Engineer: The target is a HEAT repeat domain-containing protein: MHDGGDYRRLAERTSNPDVLRRLAIGEYPFVWHAIADNPAAPTDLLAALAGRRQQVWNDNRLLRLLAAHPALTGEALDGLVDLVGDRLREGDRPYAAVLELARRPELSAERLLPLGRQPGASARLRRGITRALAERPDR

The starting antibody Fv, numbered sequentially along each chain, is: VH: QVQLVQSGAEVKKPGASVKVSCKASGYTFTDFAMHWVRQAPGQGLEWMGYIIPFAGYTKYNEKFKGKATMTSDTSASTAYMELSSLRSDDTAVYYCARFNDKTISGLDYWGQGTTVTVSS VL: DIVMTQSPSTLSASVGDRVTITCKASQSVSNYLAWYQQKPGKAPKLLISDASKLQSGVPSRFSGSGSGTEFTLTISSLQPDDFATYFCQQANRDTRTFGQGTKLEIK

Here is the predicted structure of the unmutated complex.
Amino acid sequence: MHDGGDYRRLAERTSNPDVLRRLAIGEYPFVWHAIADNPAAPTDLLAALAGRRQQVWNDNRLLRLLAAHPALTGEALDGLVDLVGDRLREGDRPYAAVLELARRPELSAERLLPLGRQPGASARLRRGITRALAERPDR
Amino acid sequence: QVQLVQSGAEVKKPGASVKVSCKASGYTFTDFAMHWVRQAPGQGLEWMGYIIPFAGYTKYNEKFKGKATMTSDTSASTAYMELSSLRSDDTAVYYCARFNDKTISGLDYWGQGTTVTVSS
Amino acid sequence: DIVMTQSPSTLSASVGDRVTITCKASQSVSNYLAWYQQKPGKAPKLLISDASKLQSGVPSRFSGSGSGTEFTLTISSLQPDDFATYFCQQANRDTRTFGQGTKLEIK
Repeated sequence: MHDGGDYRRLAERTSNPDVLRRLAIGEYPFVWHAIADNPAAPTDLLAALAGRRQQVWNDNRLLRLLAAHPALTGEALDGLVDLVGDRLREGDRPYAAVLELARRPELSAERLLPLGRQPGASARLRRGITRALAERPDR
Repeated sequence: QVQLVQSGAEVKKPGASVKVSCKASGYTFTDFAMHWVRQAPGQGLEWMGYIIPFAGYTKYNEKFKGKATMTSDTSASTAYMELSSLRSDDTAVYYCARFNDKTISGLDYWGQGTTVTVSS
Repeated sequence: DIVMTQSPSTLSASVGDRVTITCKASQSVSNYLAWYQQKPGKAPKLLISDASKLQSGVPSRFSGSGSGTEFTLTISSLQPDDFATYFCQQANRDTRTFGQGTKLEIK
């Protein structure tokens, strides 16, 4: 029997995706964060983590880590854009996740700026999206 | 039921300007980016840029910076594209086209096109 | 600048034929690719988005495949309505580039 700190340390260090899948069965948000920050995490596991909910602060951090993860690409990345929009409409304020998405060069401005229109989005967030788009390497 | 209706054909002299309109109906105009695409006679399609009406954000193809100006009037559900300092090689059909953000590519509805002829 | 190159430029075919049009990108565009059909005097019509996603109302004889740098539009059994010019278009990042077009003519 291990405590949650042992599970977190294993999630941080392992390069084995099967170990990460097993650790994701638990209900420790800080373990989910460690998985979402691990370069070895497979895309389907990252996509599954996006739906996990406990407390708004932990949920928002998880979404930020997922938005920044290089293995979250293609349809899974597009799904995260939609999910973050839903969380904004619910009032959760996942602003760091929105800004990480805005730094992703594969996501166009026409996909990202509508996140600033969602009911839960602030004027500061809208400015942050515009700034992140302007700082992209290719434009 | 989505429709994009463009203004009529224009004949202009070199050095003039032209402003093409694209009136949208059947959807919420501010929700979608509007692209502009041109097609010179007998040629392929050339992307010019887009505007996102609710944000006032524009992105131009570098080739058309300083040449094209894209604006919109949200109260009229209308996008505009203005070309300045017209030359004969600006003769083309100009299309507006809507981007649907539920895909990652593709312009799903197009206007009928506006022919701009620049005659010397 | 991502260059999109279509082949062939012109294709002659008969009703009932299987037709394949290829689009090649100068660098990877992932699956951010669309196919359009255009008939003379008409605006382009979106057929396929996201490399392989068929638009609503487009016949199932049209299909798209590929990712990265090489993409294919296939018409499994050519119909009279399919004689047109076809364009691919990349949407990687915040810019768009069209291929030069493929004219599909009746044999």

Analyst: Every structure and binding outcome here is a computed prediction, not a measurement.

Engineer: Does VH Phe54→Tyr improve or worsen binding?

Analyst: It improves predicted binding and becomes the working design. In CDR-H2, the phenylalanine rests against target Leu113. Tyrosine keeps that contact and reaches target Arg117 and Arg126, while VH Ala55 also settles against Leu113. A ring with a polar tip probably suits a hydrophobic patch bordered by arginines.

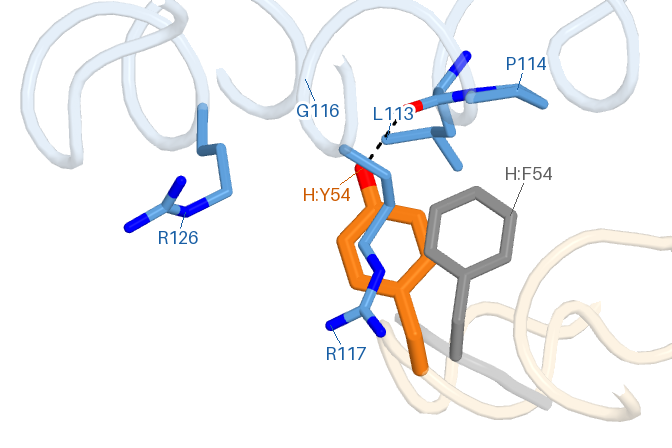
VH Phe54→Tyr, with the old side chain gray, the new one orange, and target residues including Leu113, Arg117 and Arg126 blue. Each close-up shows one of several predicted models, with close polar atoms joined by dashes; only those that persist from model to model count as bonds in the text.

Engineer: Give me a call on VH Phe32→Tyr: keep, cut, or indifferent?

Analyst: Indifferent; predicted binding is flat, so the working design stands. This CDR-H1 phenylalanine has no lasting target contact, and tyrosine only grazes target Arg117. VH Ala55 loses touch with target Leu113.

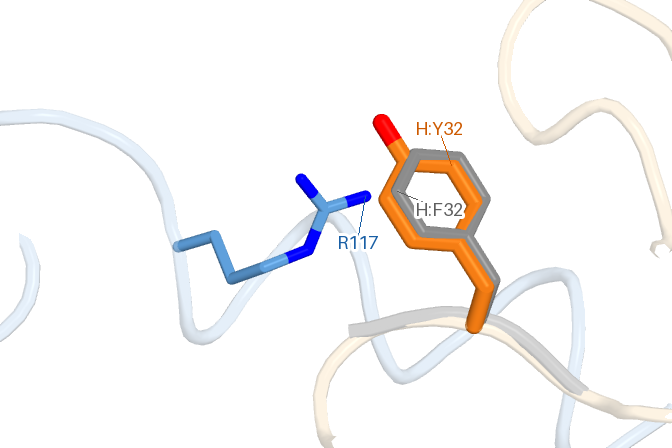
VH Phe32→Tyr in an overlay with target Arg117.

Engineer: Any binding benefit from VH Phe99→Tyr/Asp101→Tyr with VL Arg93→Ile/Asp94→Phe?

Analyst: None. It's a large predicted liability, with no reliable placement on the target. In the working design, VH Phe99 lies against target Glu110 and Arg111, and VL Asp94 hydrogen-bonds to the target's Ala109 backbone, which a phenylalanine side chain cannot do. Disturbing either CDR3 could be responsible.

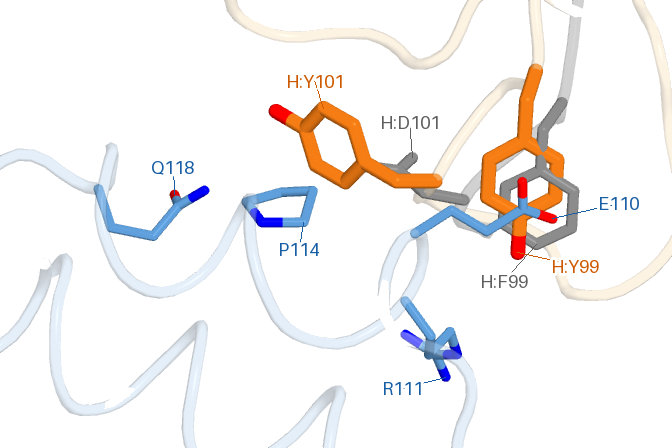
VH Phe99→Tyr/Asp101→Tyr with target Glu110, Arg111 and Pro114.

Engineer: Does VH Phe99→His alone improve or worsen binding?

Analyst: It sharply worsens predicted binding, leaving no dependable bound structure. Histidine is smaller and more polar, so I infer that target Glu110 and Arg111 favor a nonpolar ring against the carbon portions of their side chains.

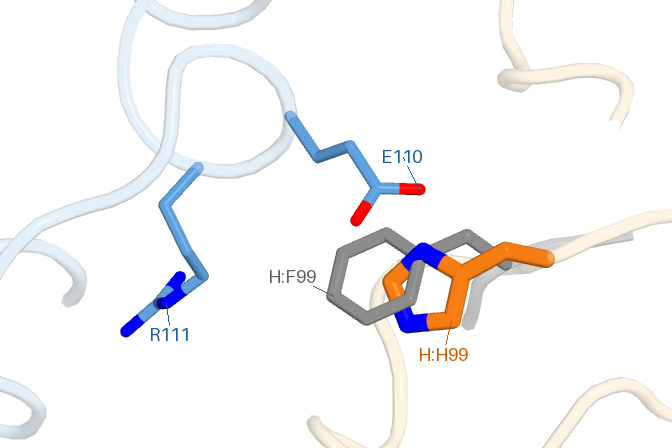
VH Phe99→His with target Glu110 and Arg111.

Engineer: Keep, cut, or indifferent on VH Ile52→Trp/Phe99→Arg?

Analyst: Cut; computed binding is far worse and the complex is uncertain. VH Ile52 fits against target Ala109, Glu110 and Leu113, where tryptophan may be too bulky. Arginine would replace the VH Phe99 ring with a positive charge beside target Arg111. Either could do the damage.

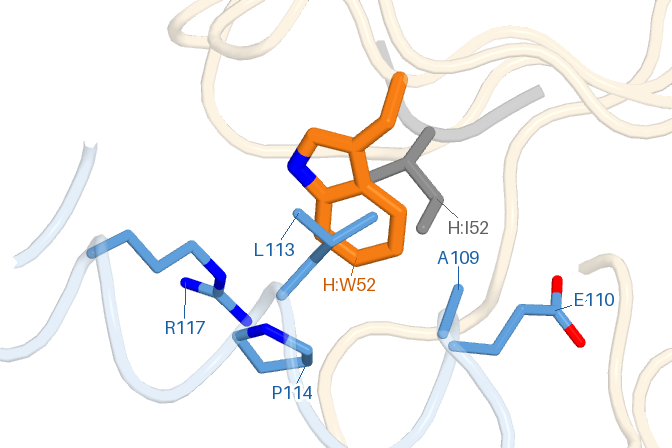
VH Ile52→Trp with target Ala109, Glu110 and Leu113.

Engineer: Any benefit from VH Ala33→Thr/Tyr57→Lys/Asp101→Glu with VL Asp94→Leu?

Analyst: None; predicted binding falls steeply, and no trustworthy arrangement emerges. VH Ala33 sits against target Glu110, and VH Tyr57 covers target Ala109 and Leu113. Crowding, lost aromatic packing or loss of the VL Asp94 hydrogen bond could each contribute.

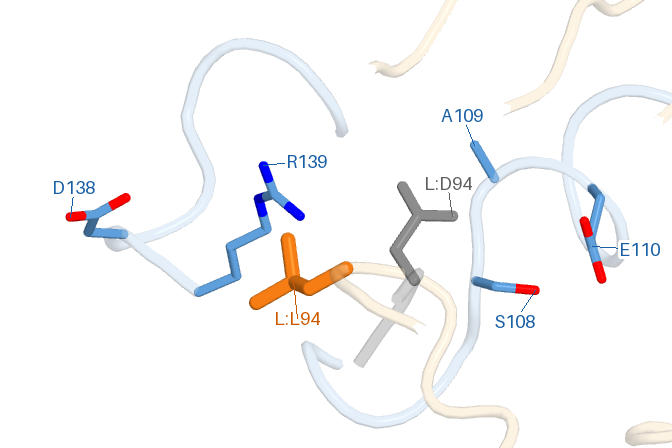
VL Asp94→Leu in an overlay with target Ser108, Ala109 and Glu110.

Engineer: Does VH Phe32→Tyr/Ile52→Val/Ile104→Phe improve or worsen binding?

Analyst: It greatly improves predicted binding, and all three substitutions carry forward. In CDR-H3, VH Phe104 keeps isoleucine's contacts with target Asp78 and Arg111 and adds the hydrophobic Val81 and Leu107. VH Val52 retains target Glu110 and Leu113 but leaves Ala109, while VH Tyr32 has no stable contact. Hydrogen bonds appear from VH Tyr50 to the target's Glu110 backbone and from VL Asn31 to Asp78. The added packing plausibly helps, but this mutant doesn't isolate it.

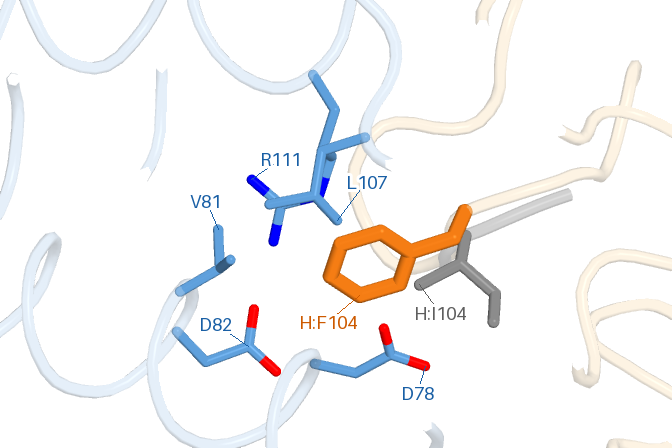
VH Ile104→Phe with target Asp78, Val81, Leu107 and Arg111.

Engineer: Your call on VH Val52→Asn/Tyr54→Trp/Phe99→His with VL Arg93→Leu?

Analyst: Cut; modelled binding is much worse, with no credible placement. Histidine at VH 99 is already damaging alone and may suffice. The CDR-H2 substitutions also risk the packing around target Leu113, whose backbone hydrogen-bonds to VH Tyr54.

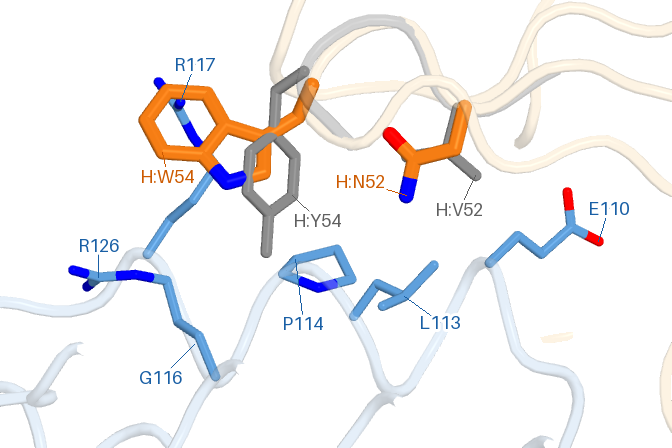
VH Val52→Asn/Tyr54→Trp in an overlay with target Glu110, Leu113 and Arg117.

Engineer: Any benefit from VH Tyr50→Asn/Phe104→Tyr?

Analyst: None. It's a severe predicted liability, and the new contacts can't be trusted. Asparagine may be too short to reproduce tyrosine's packing and backbone hydrogen bond at target Glu110. The added hydroxyl at VH 104 may also sit poorly near target Val81 and Leu107.

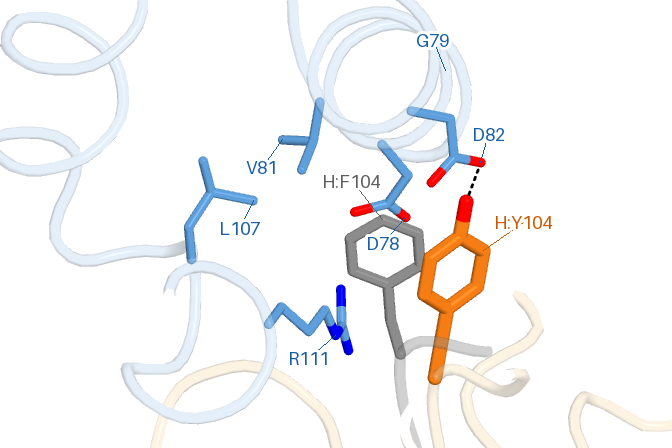
VH Phe104→Tyr with target Asp78, Val81, Leu107 and Arg111.

Engineer: Is binding better or worse with VH Ala55→Ile/Phe99→Tyr/Phe104→Gly and VL Asn92→Tyr?

Analyst: Far worse in the prediction, without a convincing complex. Both CDR-H3 rings that meet target Arg111 change, one gaining a hydroxyl and the other disappearing. That could undermine packing, though added bulk at the other positions may matter too.

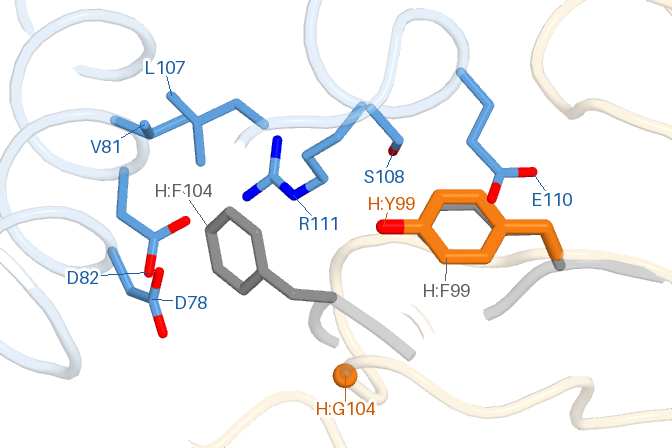
VH Phe99→Tyr/Phe104→Gly in an overlay with target Asp78, Leu107, Glu110 and Arg111.

Engineer: Keep, cut, or indifferent on VH Phe104→Leu with VL Asn92→Tyr?

Analyst: Cut; expected binding drops sharply. Leucine sustains none of phenylalanine's contacts, and VL 92 goes from brushing target Glu106 to brushing Gly74 and Asp78. The antibody shifts, so VH Tyr50 trades the backbone of target Glu110 for that of Ala109, and VH Tyr54 loses its bond to Leu113. New contacts between VH Asp31 and target Arg117 apparently don't compensate.

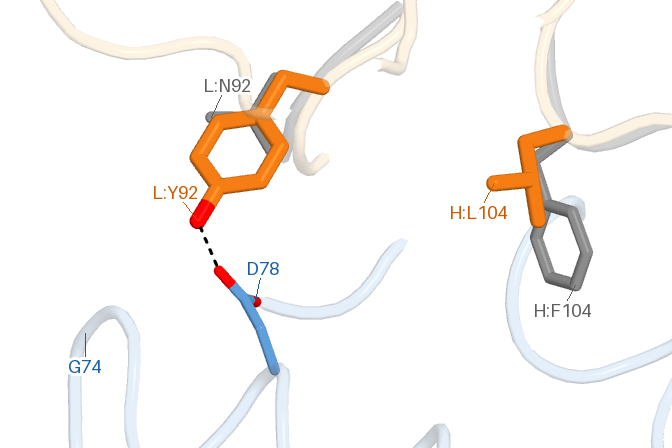
VH Phe104→Leu and VL Asn92→Tyr in an overlay with target Gly74 and Asp78.

Engineer: Any benefit from VH His35→Asn/Asp101→Glu?

Analyst: Yes, a predicted benefit, and both enter the working design. Asparagine preserves histidine's hydrogen bond to target Glu110. VH 101 goes from grazing target Arg111 to making a backbone hydrogen bond with it, and VH Tyr50 gains one to the target's Ala109 backbone. That suggests better seating, attributable to either substitution or both.

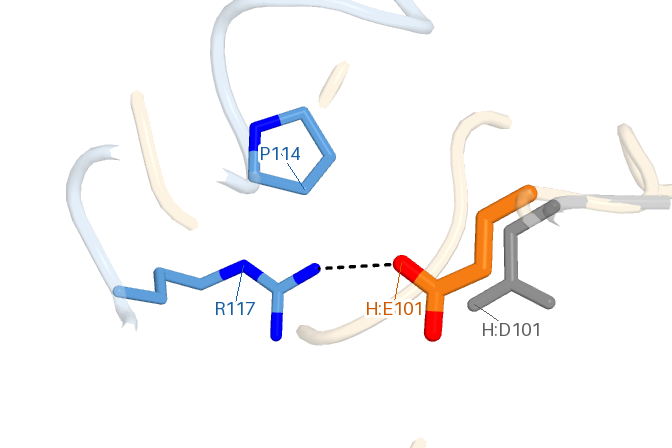
VH Asp101→Glu with target Pro114 and Arg117.

Engineer: Does VH Phe104→Leu with VL Tyr32→Lys/Asn92→Tyr improve or worsen binding?

Analyst: It greatly worsens predicted binding, leaving the placement unresolved. VL Tyr32, in CDR-L1, hydrogen-bonds to target Asp78 and lies against Glu106 and Leu107. But the other two substitutions already fare badly together, so lysine can't be singled out.

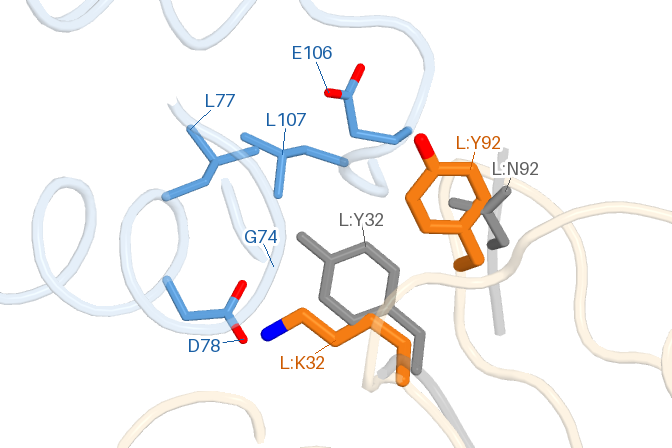
VL Tyr32→Lys/Asn92→Tyr in an overlay with target Asp78, Glu106 and Leu107.

Engineer: Your call on VH Asp31→Thr/Asn35→His/Phe104→Ile with VL Tyr32→Lys?

Analyst: Keep; predicted binding improves, making this the working design. VL Lys32 replaces tyrosine's contacts with a salt bridge to target Asp78. VH Thr31 exchanges a salt bridge to target Arg117 for packing against it and Pro114, which VH Tyr32 now meets too. VH His35 maintains the Glu110 bond. However, VH Ile104 touches only target Arg111, and backbone hydrogen bonds with Ala109 and Arg111 disappear. The new charge pair and CDR-H1 packing may together outweigh those losses.

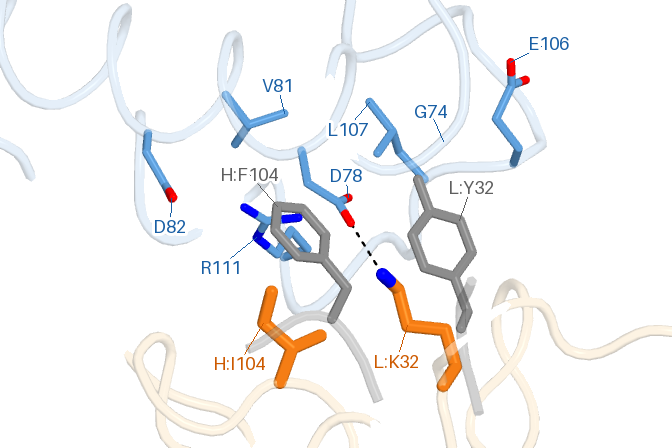
VH Phe104→Ile and VL Tyr32→Lys with target Asp78, Val81, Leu107 and Arg111.

Engineer: Any benefit from VH Thr30→Ala/Tyr50→Phe with VL Arg93→Met?

Analyst: No predicted benefit, no harm, so the working design stays. VH Thr31 takes over hydrogen bonding to target Arg117 from VH Thr30. VH Phe50 loses the backbone bond but still rests against target Glu110, suggesting the hydroxyl is dispensable here. VL Met93 meets target Glu106 as arginine does.

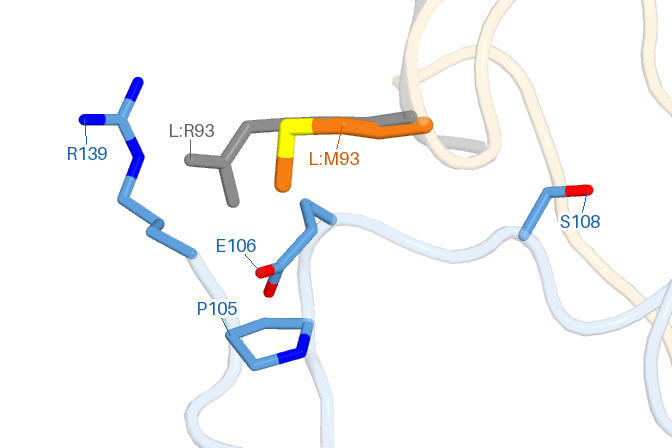
VL Arg93→Met with target Pro105, Glu106, Ser108 and Arg139.

Engineer: Does VH Val52→Gly/Tyr54→Phe/Ile104→Met with VL Asn31→Gly improve or worsen binding?

Analyst: It makes computed binding far worse, and the antibody sits elsewhere. VH 54 leaves target Leu113, Arg117 and Arg126 for Arg22 and Leu23, while VH 104 leaves Arg111 for target Ala48 and Arg52. Removing valine's packing and tyrosine's hydroxyl may loosen the original site, though the effects can't be separated.

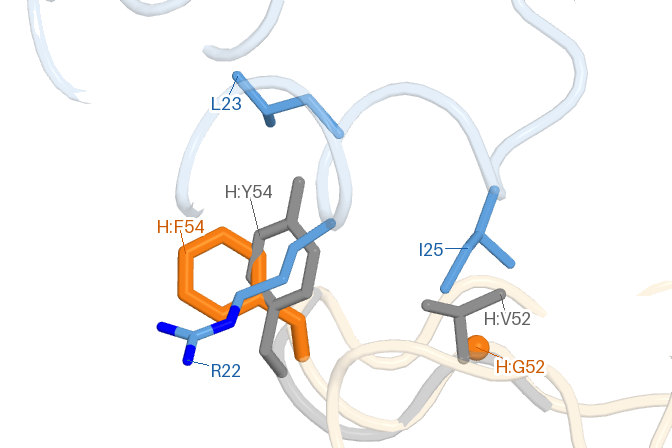
VH Val52→Gly/Tyr54→Phe in an overlay with target Arg22, Leu23 and Ile25.

Engineer: Which design ranks highest overall?

Analyst: The one carrying VH Asp31→Thr/Phe32→Tyr/Ile52→Val/Phe54→Tyr/Asp101→Glu and VL Tyr32→Lys. Its interface is confidently modelled, and its predicted binding is far better than the start's: VH: QVQLVQSGAEVKKPGASVKVSCKASGYTFTTYAMHWVRQAPGQGLEWMGYIVPYAGYTKYNEKFKGKATMTSDTSASTAYMELSSLRSDDTAVYYCARFNEKTISGLDYWGQGTTVTVSS VL: DIVMTQSPSTLSASVGDRVTITCKASQSVSNKLAWYQQKPGKAPKLLISDASKLQSGVPSRFSGSGSGTEFTLTISSLQPDDFATYFCQQANRDTRTFGQGTKLEIK

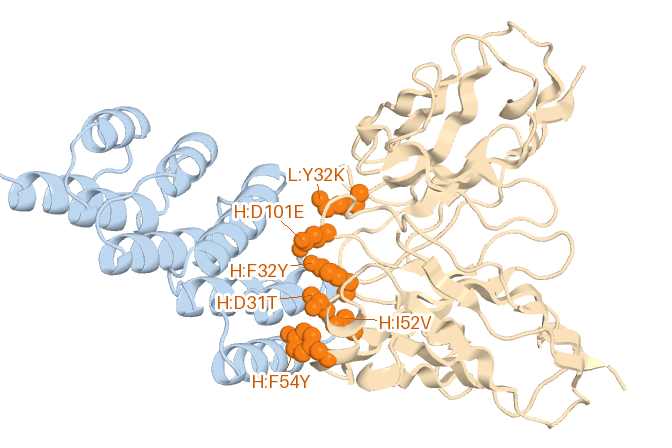
The final complex, with the target pale blue, the binder pale orange, and side chains that differ from the start as orange spheres.

Engineer: What does this target want from a binder?

Analyst: The predictions favor surrounding target Glu110 with a hydrogen-bonding histidine or asparagine at VH 35, a salt bridge from VL Arg96, and rings at VH 50 and 99, the latter phenylalanine. Along the same helix, target Leu113, Pro114 and Arg117 suit VH Thr31, valine or isoleucine at VH 52, and tyrosines at VH 54 and 57. Target Arg111 accepts isoleucine or phenylalanine at VH 104, and Asp78 pairs with VL Lys32.

They argue against histidine at VH 99. Other replacements there, leucine, tyrosine or glycine at VH 104, bulky, polar or absent side chains at VH 52, tyrosine at VL 92 and hydrophobic residues at VL 94 also look risky, though that evidence comes only from combined substitutions.